Scientist: The nanobody covers a patch of strands and loops on the 2-oxoglutarate carboxylase large subunit from Bacteroidia, where hydrophobic side chains lie among polar and charged ones.

The target, possibly a single domain, is: MEKKHQQEEYVDFVVTARKYKTLLTAKYKSRPMWHKPSAGDVVSHLPGTIIKIMVEEGQAVEAGQLLLIHEAMKMQNRVVAPISGVVVELNVKEGDKITKNHLMVKIESK

The starting nanobody is: EVQLVESGGGVVQPGGSLRLSCAASGFTSRRYTMYWYRQAAGIERELIASINYRGAASYVKSVKGRFTISRDNSENTMYLQMNSLRAEDTGLYYCAKPGGDSSGRSGYYTPASDYWGQGTLVTVSS

Here is the predicted structure of the unmutated complex.
Amino acid sequence: MEKKHQQEEYVDFVVTARKYKTLLTAKYKSRPMWHKPSAGDVVSHLPGTIIKIMVEEGQAVEAGQLLLIHEAMKMQNRVVAPISGVVVELNVKEGDKITKNHLMVKIESK
Amino acid sequence: EVQLVESGGGVVQPGGSLRLSCAASGFTSRRYTMYWYRQAAGIERELIASINYRGAASYVKSVKGRFTISRDNSENTMYLQMNSLRAEDTGLYYCAKPGGDSSGRSGYYTPASDYWGQGTLVTVSS
Repeated sequence: MEKKHQQEEYVDFVVTARKYKTLLTAKYKSRPMWHKPSAGDVVSHLPGTIIKIMVEEGQAVEAGQLLLIHEAMKMQNRVVAPISGVVVELNVKEGDKITKNHLMVKIESK
Repeated sequence: EVQLVESGGGVVQPGGSLRLSCAASGFTSRRYTMYWYRQAAGIERELIASINYRGAASYVKSVKGRFTISRDNSENTMYLQMNSLRAEDTGLYYCAKPGGDSSGRSGYYTPASDYWGQGTLVTVSS
């Protein structure tokens, strides 16, 4: 079996940085889920399924190191560490169906 | 022009070891994240290990602790050391190169295409 070149489509993702947003002045305290994004937060940008997990909680990782495979829109996305550090949260398991904006992995710089 | 040649497969008993090689030509492999995949009969090819351009390796749980990916940049060759082999490790083993930019990007990164070798057969049987 011989392959030279299979696919040409690339999808670039950036960990989304979101500013805090106040919907109503009287109600802004009722939104505790609004947080400053950190550079080590690995958040899904599409709904999909976790196909493979390549790291464990407590594991040291380097920037660019493969963390997991996330299948979205029938394409398997390689999800890599945005920073070097330690995986302090691994919030997904293989087979999980996740929504958009799910915090999959949290890395804290060493 | 880009070529990947896997070797080192064979027949081995459970508990045994094999070392697979992936000789690369037509590109400088150390500038790319490189991958090992395997394919058992009747199953889709699955990613099992990766090593990025800085040498950081990642593994699926089923092989972590048993398999070690490495590379020798002076020989333009990547290796997969497989220890404590089990019957479920039987399959064709492929190395792969991404078809696009090899630089790491933060966050998500989707390969558009990969180059693949012909595969080397590993059979684990008693």

Colleague: The structures and outcomes here all come from computation, with no experiment behind them. Numbering is sequential along each chain, and residues belong to the binder unless I mark them as the target's. Each design is compared with the template, the best one so far.

Scientist: What does G99N do?

Colleague: G99, in CDR3, has no consistent contact with the target. Predicted binding is essentially unchanged, so the template stays. Asparagine finds no partner either. The binder shifts and gains backbone hydrogen bonds to target V80 and Q76, with no net benefit.

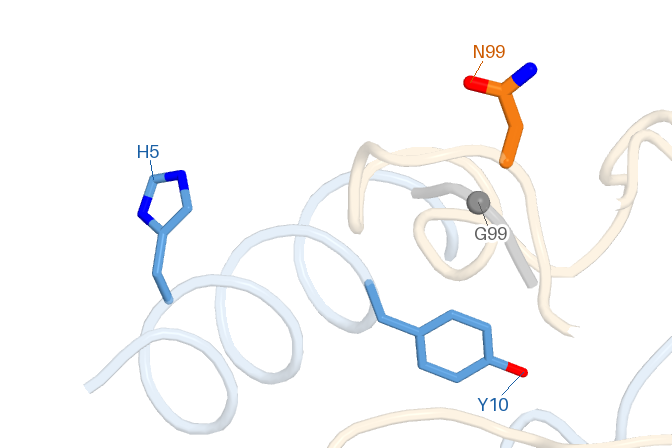
G99N is shown with target H5 and Y10, with the old residue in gray, the new in orange and target residues in blue. Throughout, dashed lines are the polar contacts of just the one model drawn; the text follows the consensus of the predictions, so the two can differ.

Scientist: And N52R/S106T/A112T?

Colleague: N52 in CDR2 grazes target A63, G64 and Q65, while S106 and A112 in CDR3 make no lasting contact. This design is less likely to bind, by the model. It has no reliable placement, so contacts cannot tell us which substitution is responsible.

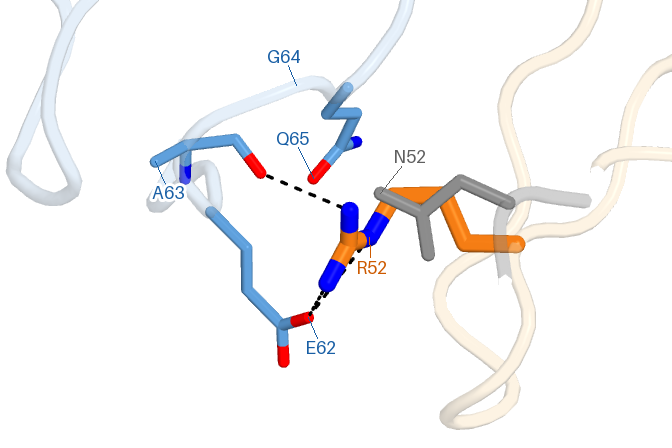
N52R is shown with target E62, A63, G64 and Q65.

Scientist: What about A112V alone?

Colleague: A112 has no regular partner. Predicted binding improves, and this becomes the template. In a shifted pose, valine rests against target Q76, N77 and R78 and makes a backbone hydrogen bond with Q76. The added packing probably anchors CDR3, outweighing losses that include K64's salt bridge to target E56.

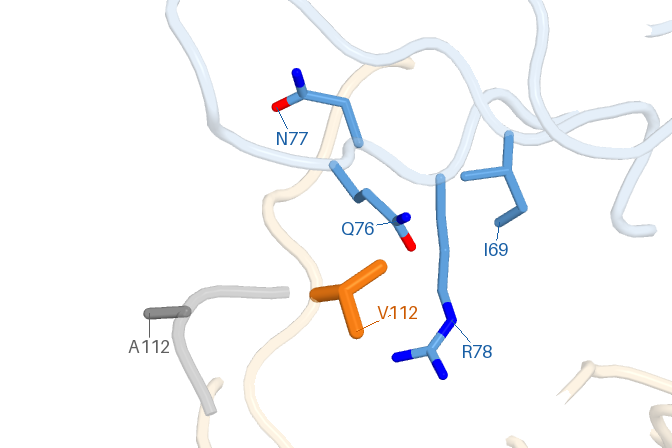
A112V is shown with target I69, Q76, N77 and R78, the old binder laid onto the new pose.

Scientist: How does A57H/Y59Q/V112L fare?

Colleague: In CDR2, the backbone of A57 bonds to target Q65, and Y59 brushes target I53, M54 and V55. V112 has the contacts just described. Predicted binding drops sharply, and the pose becomes uncertain. Either loop could be disturbed, and the three effects cannot be separated.

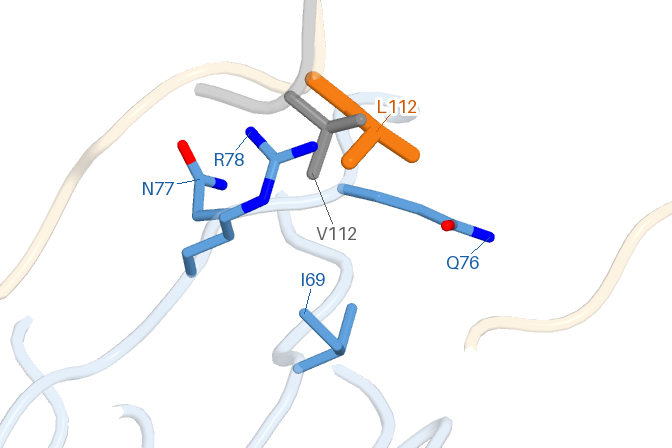
V112L is shown with target I69, Q76, N77 and R78.

Scientist: And Y59F?

Colleague: That removes the hydroxyl from the tyrosine skimming target I53 to V55. Predicted binding stays about level, and the template keeps tyrosine. Phenylalanine still grazes target I53 and M54, and K64 regains its salt bridge. The hydroxyl seems to matter little.

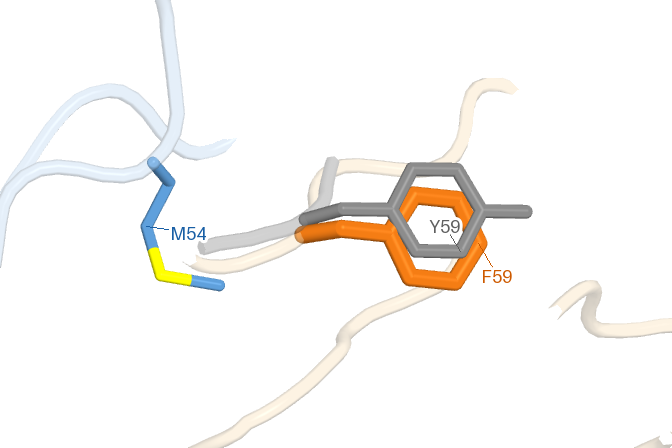
Y59F is shown beside target M54.

Scientist: What happens with Y35T/S50Y/Y109W?

Colleague: Y35 in CDR1 lies against target R78 and hydrogen-bonds to it, and S50 in CDR2 touches target L66. Y109 in CDR3 nestles among target H45, H70, N77 and V79, bonding to H70 and the H45 backbone. The model finds this design much less likely to bind and cannot place it with confidence. Lost hydrogen bonds and crowding by larger rings are both plausible causes.

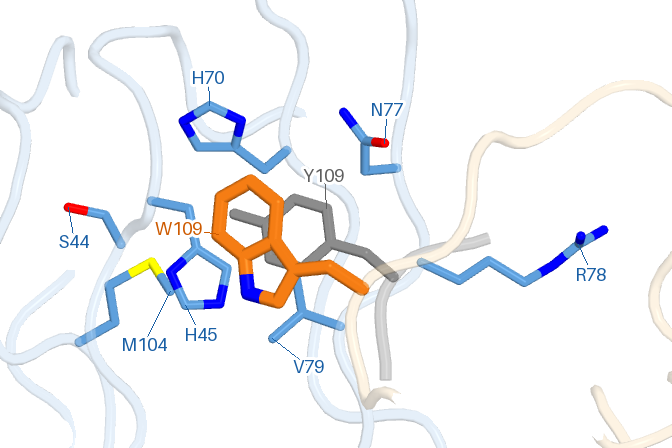
Y109W is shown with target residues including H45, H70, N77 and V79.

Scientist: What about D101P/V112I?

Colleague: D101 in CDR3 has no stable contact, while V112 sits against target Q76 to R78. Predicted binding is reduced. Isoleucine keeps the backbone bond and packs against target I69, Q76 and R78, but no longer N77. Proline makes no regular contact. The larger side chain may fit less well, or proline may constrain the loop.

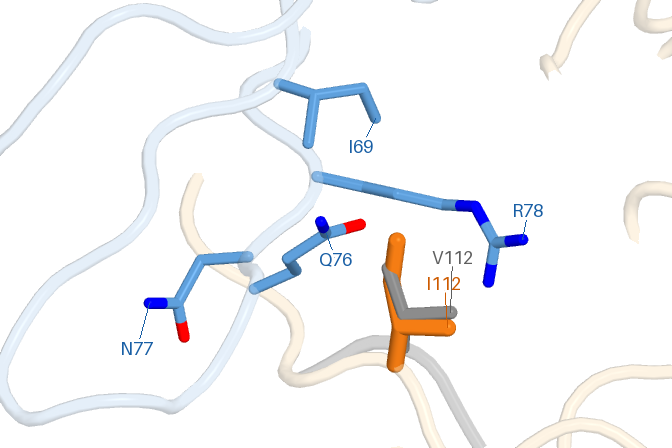
V112I is shown with target I69, Q76, N77 and R78.

Scientist: And S29F?

Colleague: S29 is in CDR1, without a steady partner on the target. The design is more likely to bind, by the model, and becomes the template. Phenylalanine has no such partner either, so the contacts leave this gain unexplained.

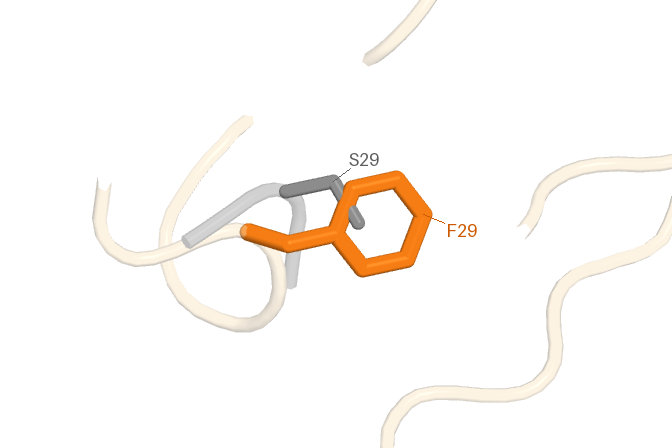
S29F is shown with no target residue near enough to draw.

Scientist: What does T33D/S58A do?

Colleague: T33 in CDR1 makes no consistent contact. S58 in CDR2 lies against target M54 and L66, with hydrogen bonds to target Q65 and the L66 backbone. Predicted binding improves greatly, and both substitutions enter the template. Alanine keeps the packing without those bonds, while N52 gains bonds to the backbone of target A63 and G64. D33 has no steady contact. CDR2 may settle differently, or the added negative charge may complement target R78, but neither substitution can be credited alone.

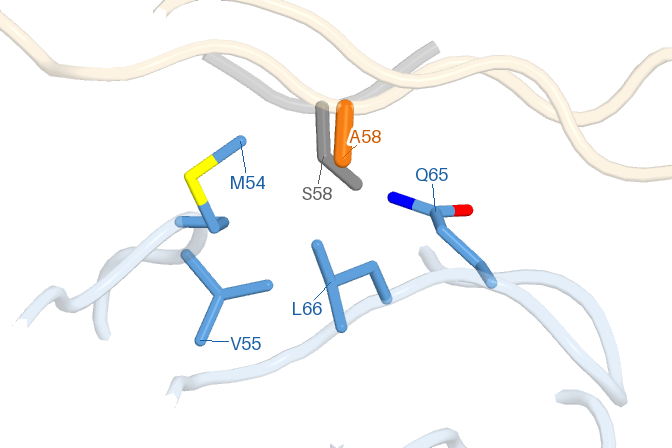
S58A is shown with target M54, V55, Q65 and L66.

Scientist: How about Y109Q?

Colleague: Here Y109 contacts target S44, H45, H70, N77, V79 and M104, with a hydrogen bond to H70. Predicted binding falls. Glutamine only brushes target N77 and R78, and Y108 moves toward target H45, giving up its backbone bond to target V80. Glutamine probably cannot fill the space that the ring occupies.

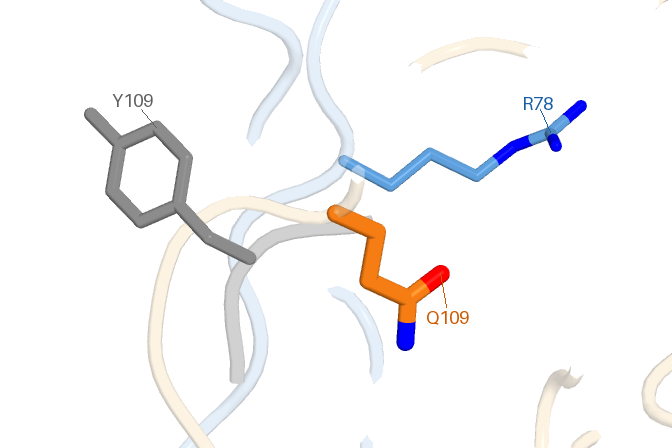
Y109Q is shown with target R78, the old binder laid onto the new pose.

Scientist: And R105V/Y109F?

Colleague: R105 in CDR3 lightly touches target G64 and V80, and Y109 occupies the site by target H70. By the model, binding is far less likely. V105 has no regular contact, and F109 moves to target R78 and V80. Y108 leaves target V80 and takes over the bond to H70. That suggests the site favors a ring bearing a hydroxyl, though R105V may share the cost.

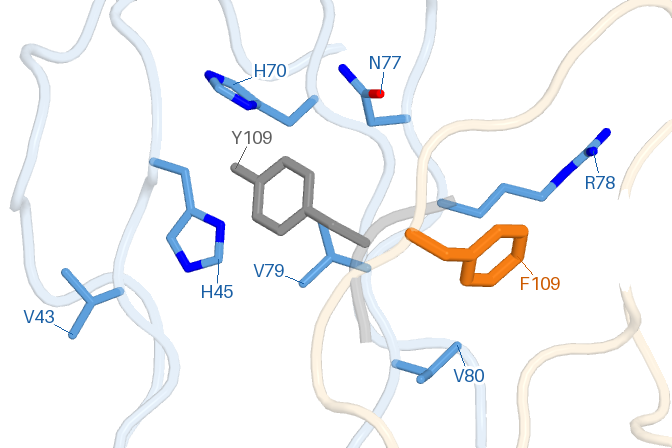
Y109F is shown with target residues including H45, H70, R78 and V80.

Scientist: What about N52S/A58S/Y108I?

Colleague: N52 bonds to the backbone of target A63 and G64, and A58 rests on target M54 and L66. Y108 contacts target V42, V80 and P82, pairing backbones with V80. Predicted binding is improved, making this the template. S52 merely grazes target G64, but the restored S58 recovers its hydrogen bonds. I108 keeps the backbone pairing and the packing against target V80 and P82. Y59 gains a backbone bond to target M54, and R105 settles against target V80. These additions may together explain the gain.

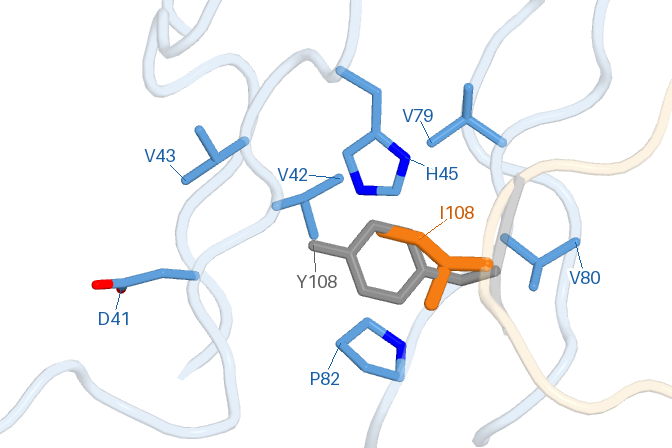
Y108I is shown with target residues including V42, V80 and P82.

Scientist: How does Y35E/D114W fare?

Colleague: Both old residues hold target R78, Y35 by packing and a hydrogen bond, and D114 in CDR3 by a salt bridge. The model rates this design less likely to bind. E35 and D33 both form salt bridges with that arginine, but W114 has no lasting contact, framework Y37 loses its bond to the arginine, and V112 loses its backbone bond to target Q76. New charge pairs apparently cannot replace the original arrangement.

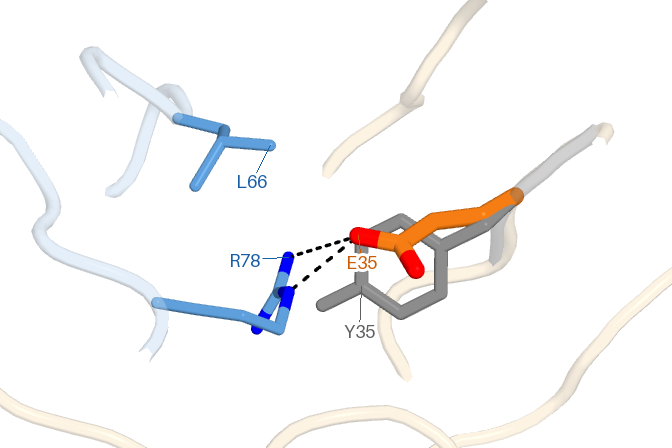
Y35E is shown with target L66 and R78, the old binder laid onto the new pose.

Scientist: And S52H/A56N/A57T, all in CDR2?

Colleague: S52 skims target G64, A56 lies against target E62 and Q65, and the A57 backbone bonds to Q65. There is a large reduction in predicted binding. Yet those contacts persist, with H52 now packed against target G64, and only R105's packing against target V80 is lost. Three larger side chains might strain the fit, but the contacts do not explain so large a drop.

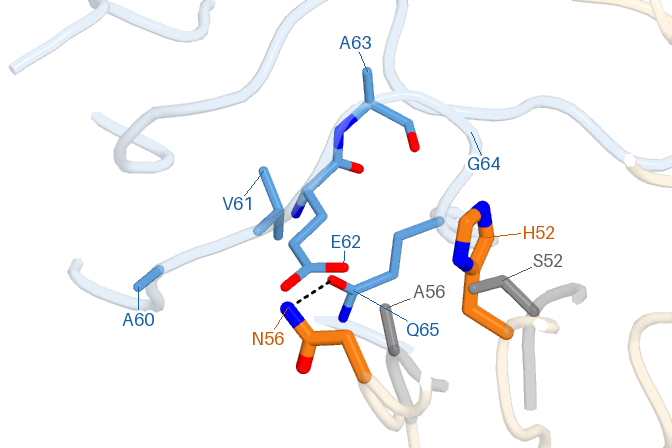
A56N and S52H are shown with target A60 through Q65.

Scientist: What does Y109F/P111N do?

Colleague: Y109 hydrogen-bonds to target H70 and the H45 backbone, and P111 in CDR3 rests on target M75. Predicted binding falls steeply. F109 moves to target L46 and A72, N111 has no stable partner, and the backbone bonds to target M54 and V80 disappear. Phenylalanine again leaves the tyrosine's site, which points to the hydroxyl, although losing proline could also loosen the loop.

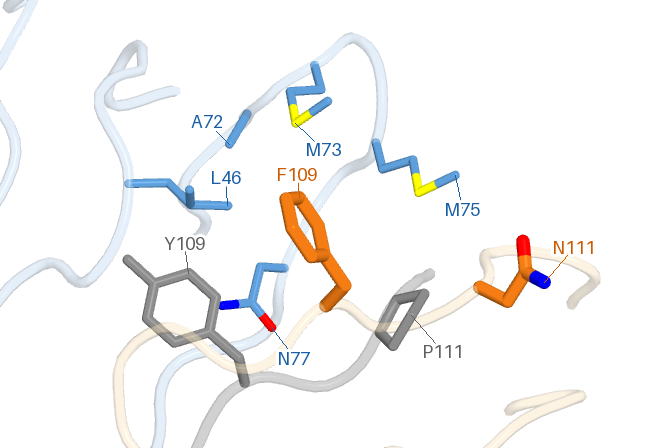
Y109F and P111N are shown with target L46, A72, M73, M75 and N77, the old binder laid onto the new pose.

Scientist: What about Y35K?

Colleague: Y35 supports target R78 with its ring and a hydrogen bond. This substitution alone makes binding much less likely, by the model. No dependable pose emerges. Lysine removes the ring and would put a positive charge beside the arginine, which probably repels it.

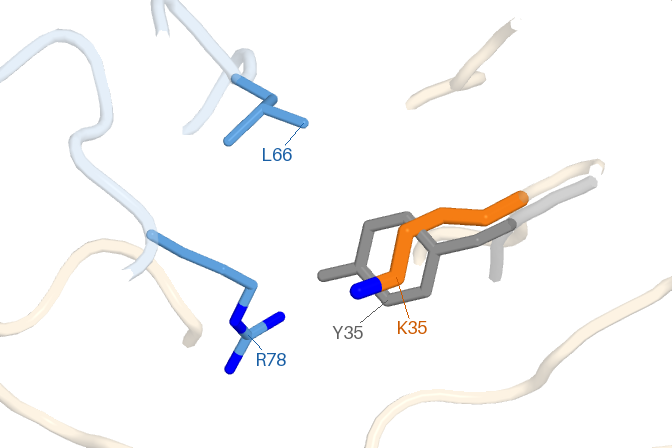
Y35K is shown with target L66 and R78.

Scientist: And Y35N/A56S/D114G?

Colleague: Y35 and D114 hold target R78, while A56 touches target E62 and Q65. Predicted binding is greatly reduced. S56 keeps its packing and adds a hydrogen bond to target E62. However, N35 hardly reaches target R78, G114 offers no salt bridge, and Y37's bond is lost. D33 pairs with the arginine instead, but dismantling the original network probably costs more.

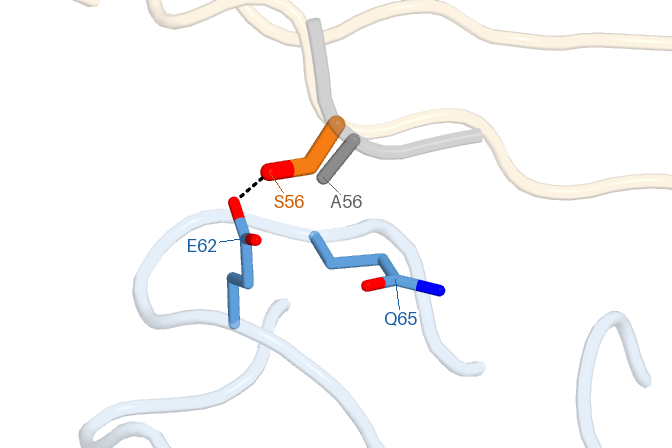
A56S is shown with target E62 and Q65.

Scientist: How about I108L?

Colleague: I108 lies against target V80 and P82 and pairs backbones with V80. Predicted binding declines. Leucine keeps those contacts, but R105 no longer packs against target V80. The different branching may alter the loop's shape, though the contacts give little to go on.

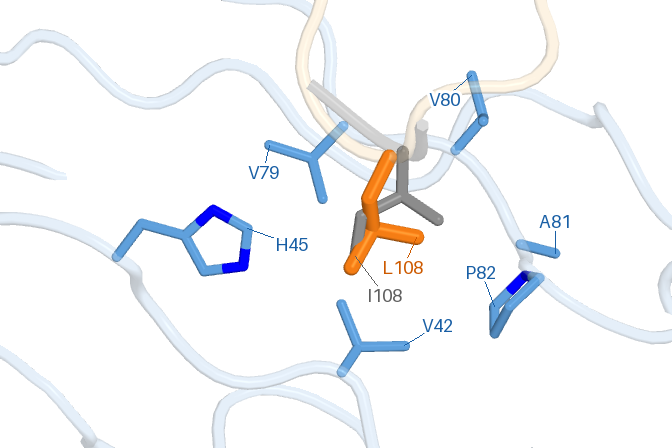
I108L is shown with target residues including V79, V80 and P82.

Scientist: Which design is best overall?

Colleague: The template reached with N52S/A58S/Y108I, which is far more likely to bind than the start, by the model, and has a confidently predicted interface. It carries S29F/T33D/N52S/Y108I/A112V, with position 58 back to serine.

Its sequence is: EVQLVESGGGVVQPGGSLRLSCAASGFTFRRYDMYWYRQAAGIERELIASISYRGAASYVKSVKGRFTISRDNSENTMYLQMNSLRAEDTGLYYCAKPGGDSSGRSGIYTPVSDYWGQGTLVTVSS

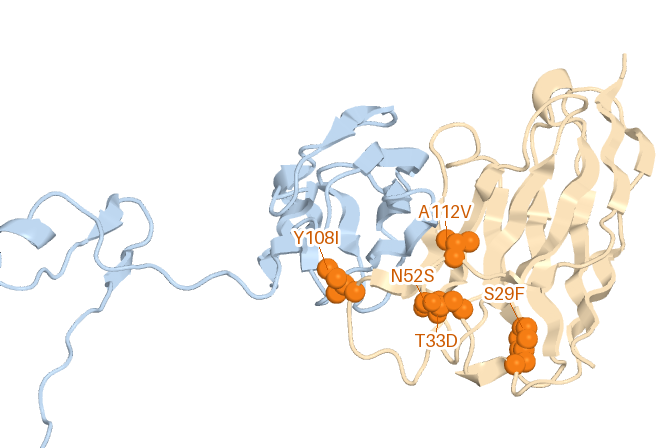
The final complex is shown with the target pale blue, the binder pale orange and side chains that differ from the start as orange spheres.

Scientist: So what does this target want from a binder?

Colleague: The predictions favor a CDR3 that pairs its backbone with a target strand, with I108, T110 and V112 bonding to target V80, R78 and Q76 respectively. They prefer isoleucine to leucine at 108, valine to alanine at 112, and tyrosine at 109 to reach target H45 and H70. Target R78 is best held by Y35, Y37 and acidic D114. Small CDR2 residues at 50 and 56 to 58 suit the surface around target Q65 and L66, while framework L47 and V60 cover target M54, and E46 and K64 supply salt bridges. F29 and D33 belong to the favored design without a clear contact role.

The predictions argue against a positive charge at 35 and against replacing Y109. They also disfavor losing D114 or P111 and enlarging the small CDR2 residues, though that evidence comes only from combined substitutions.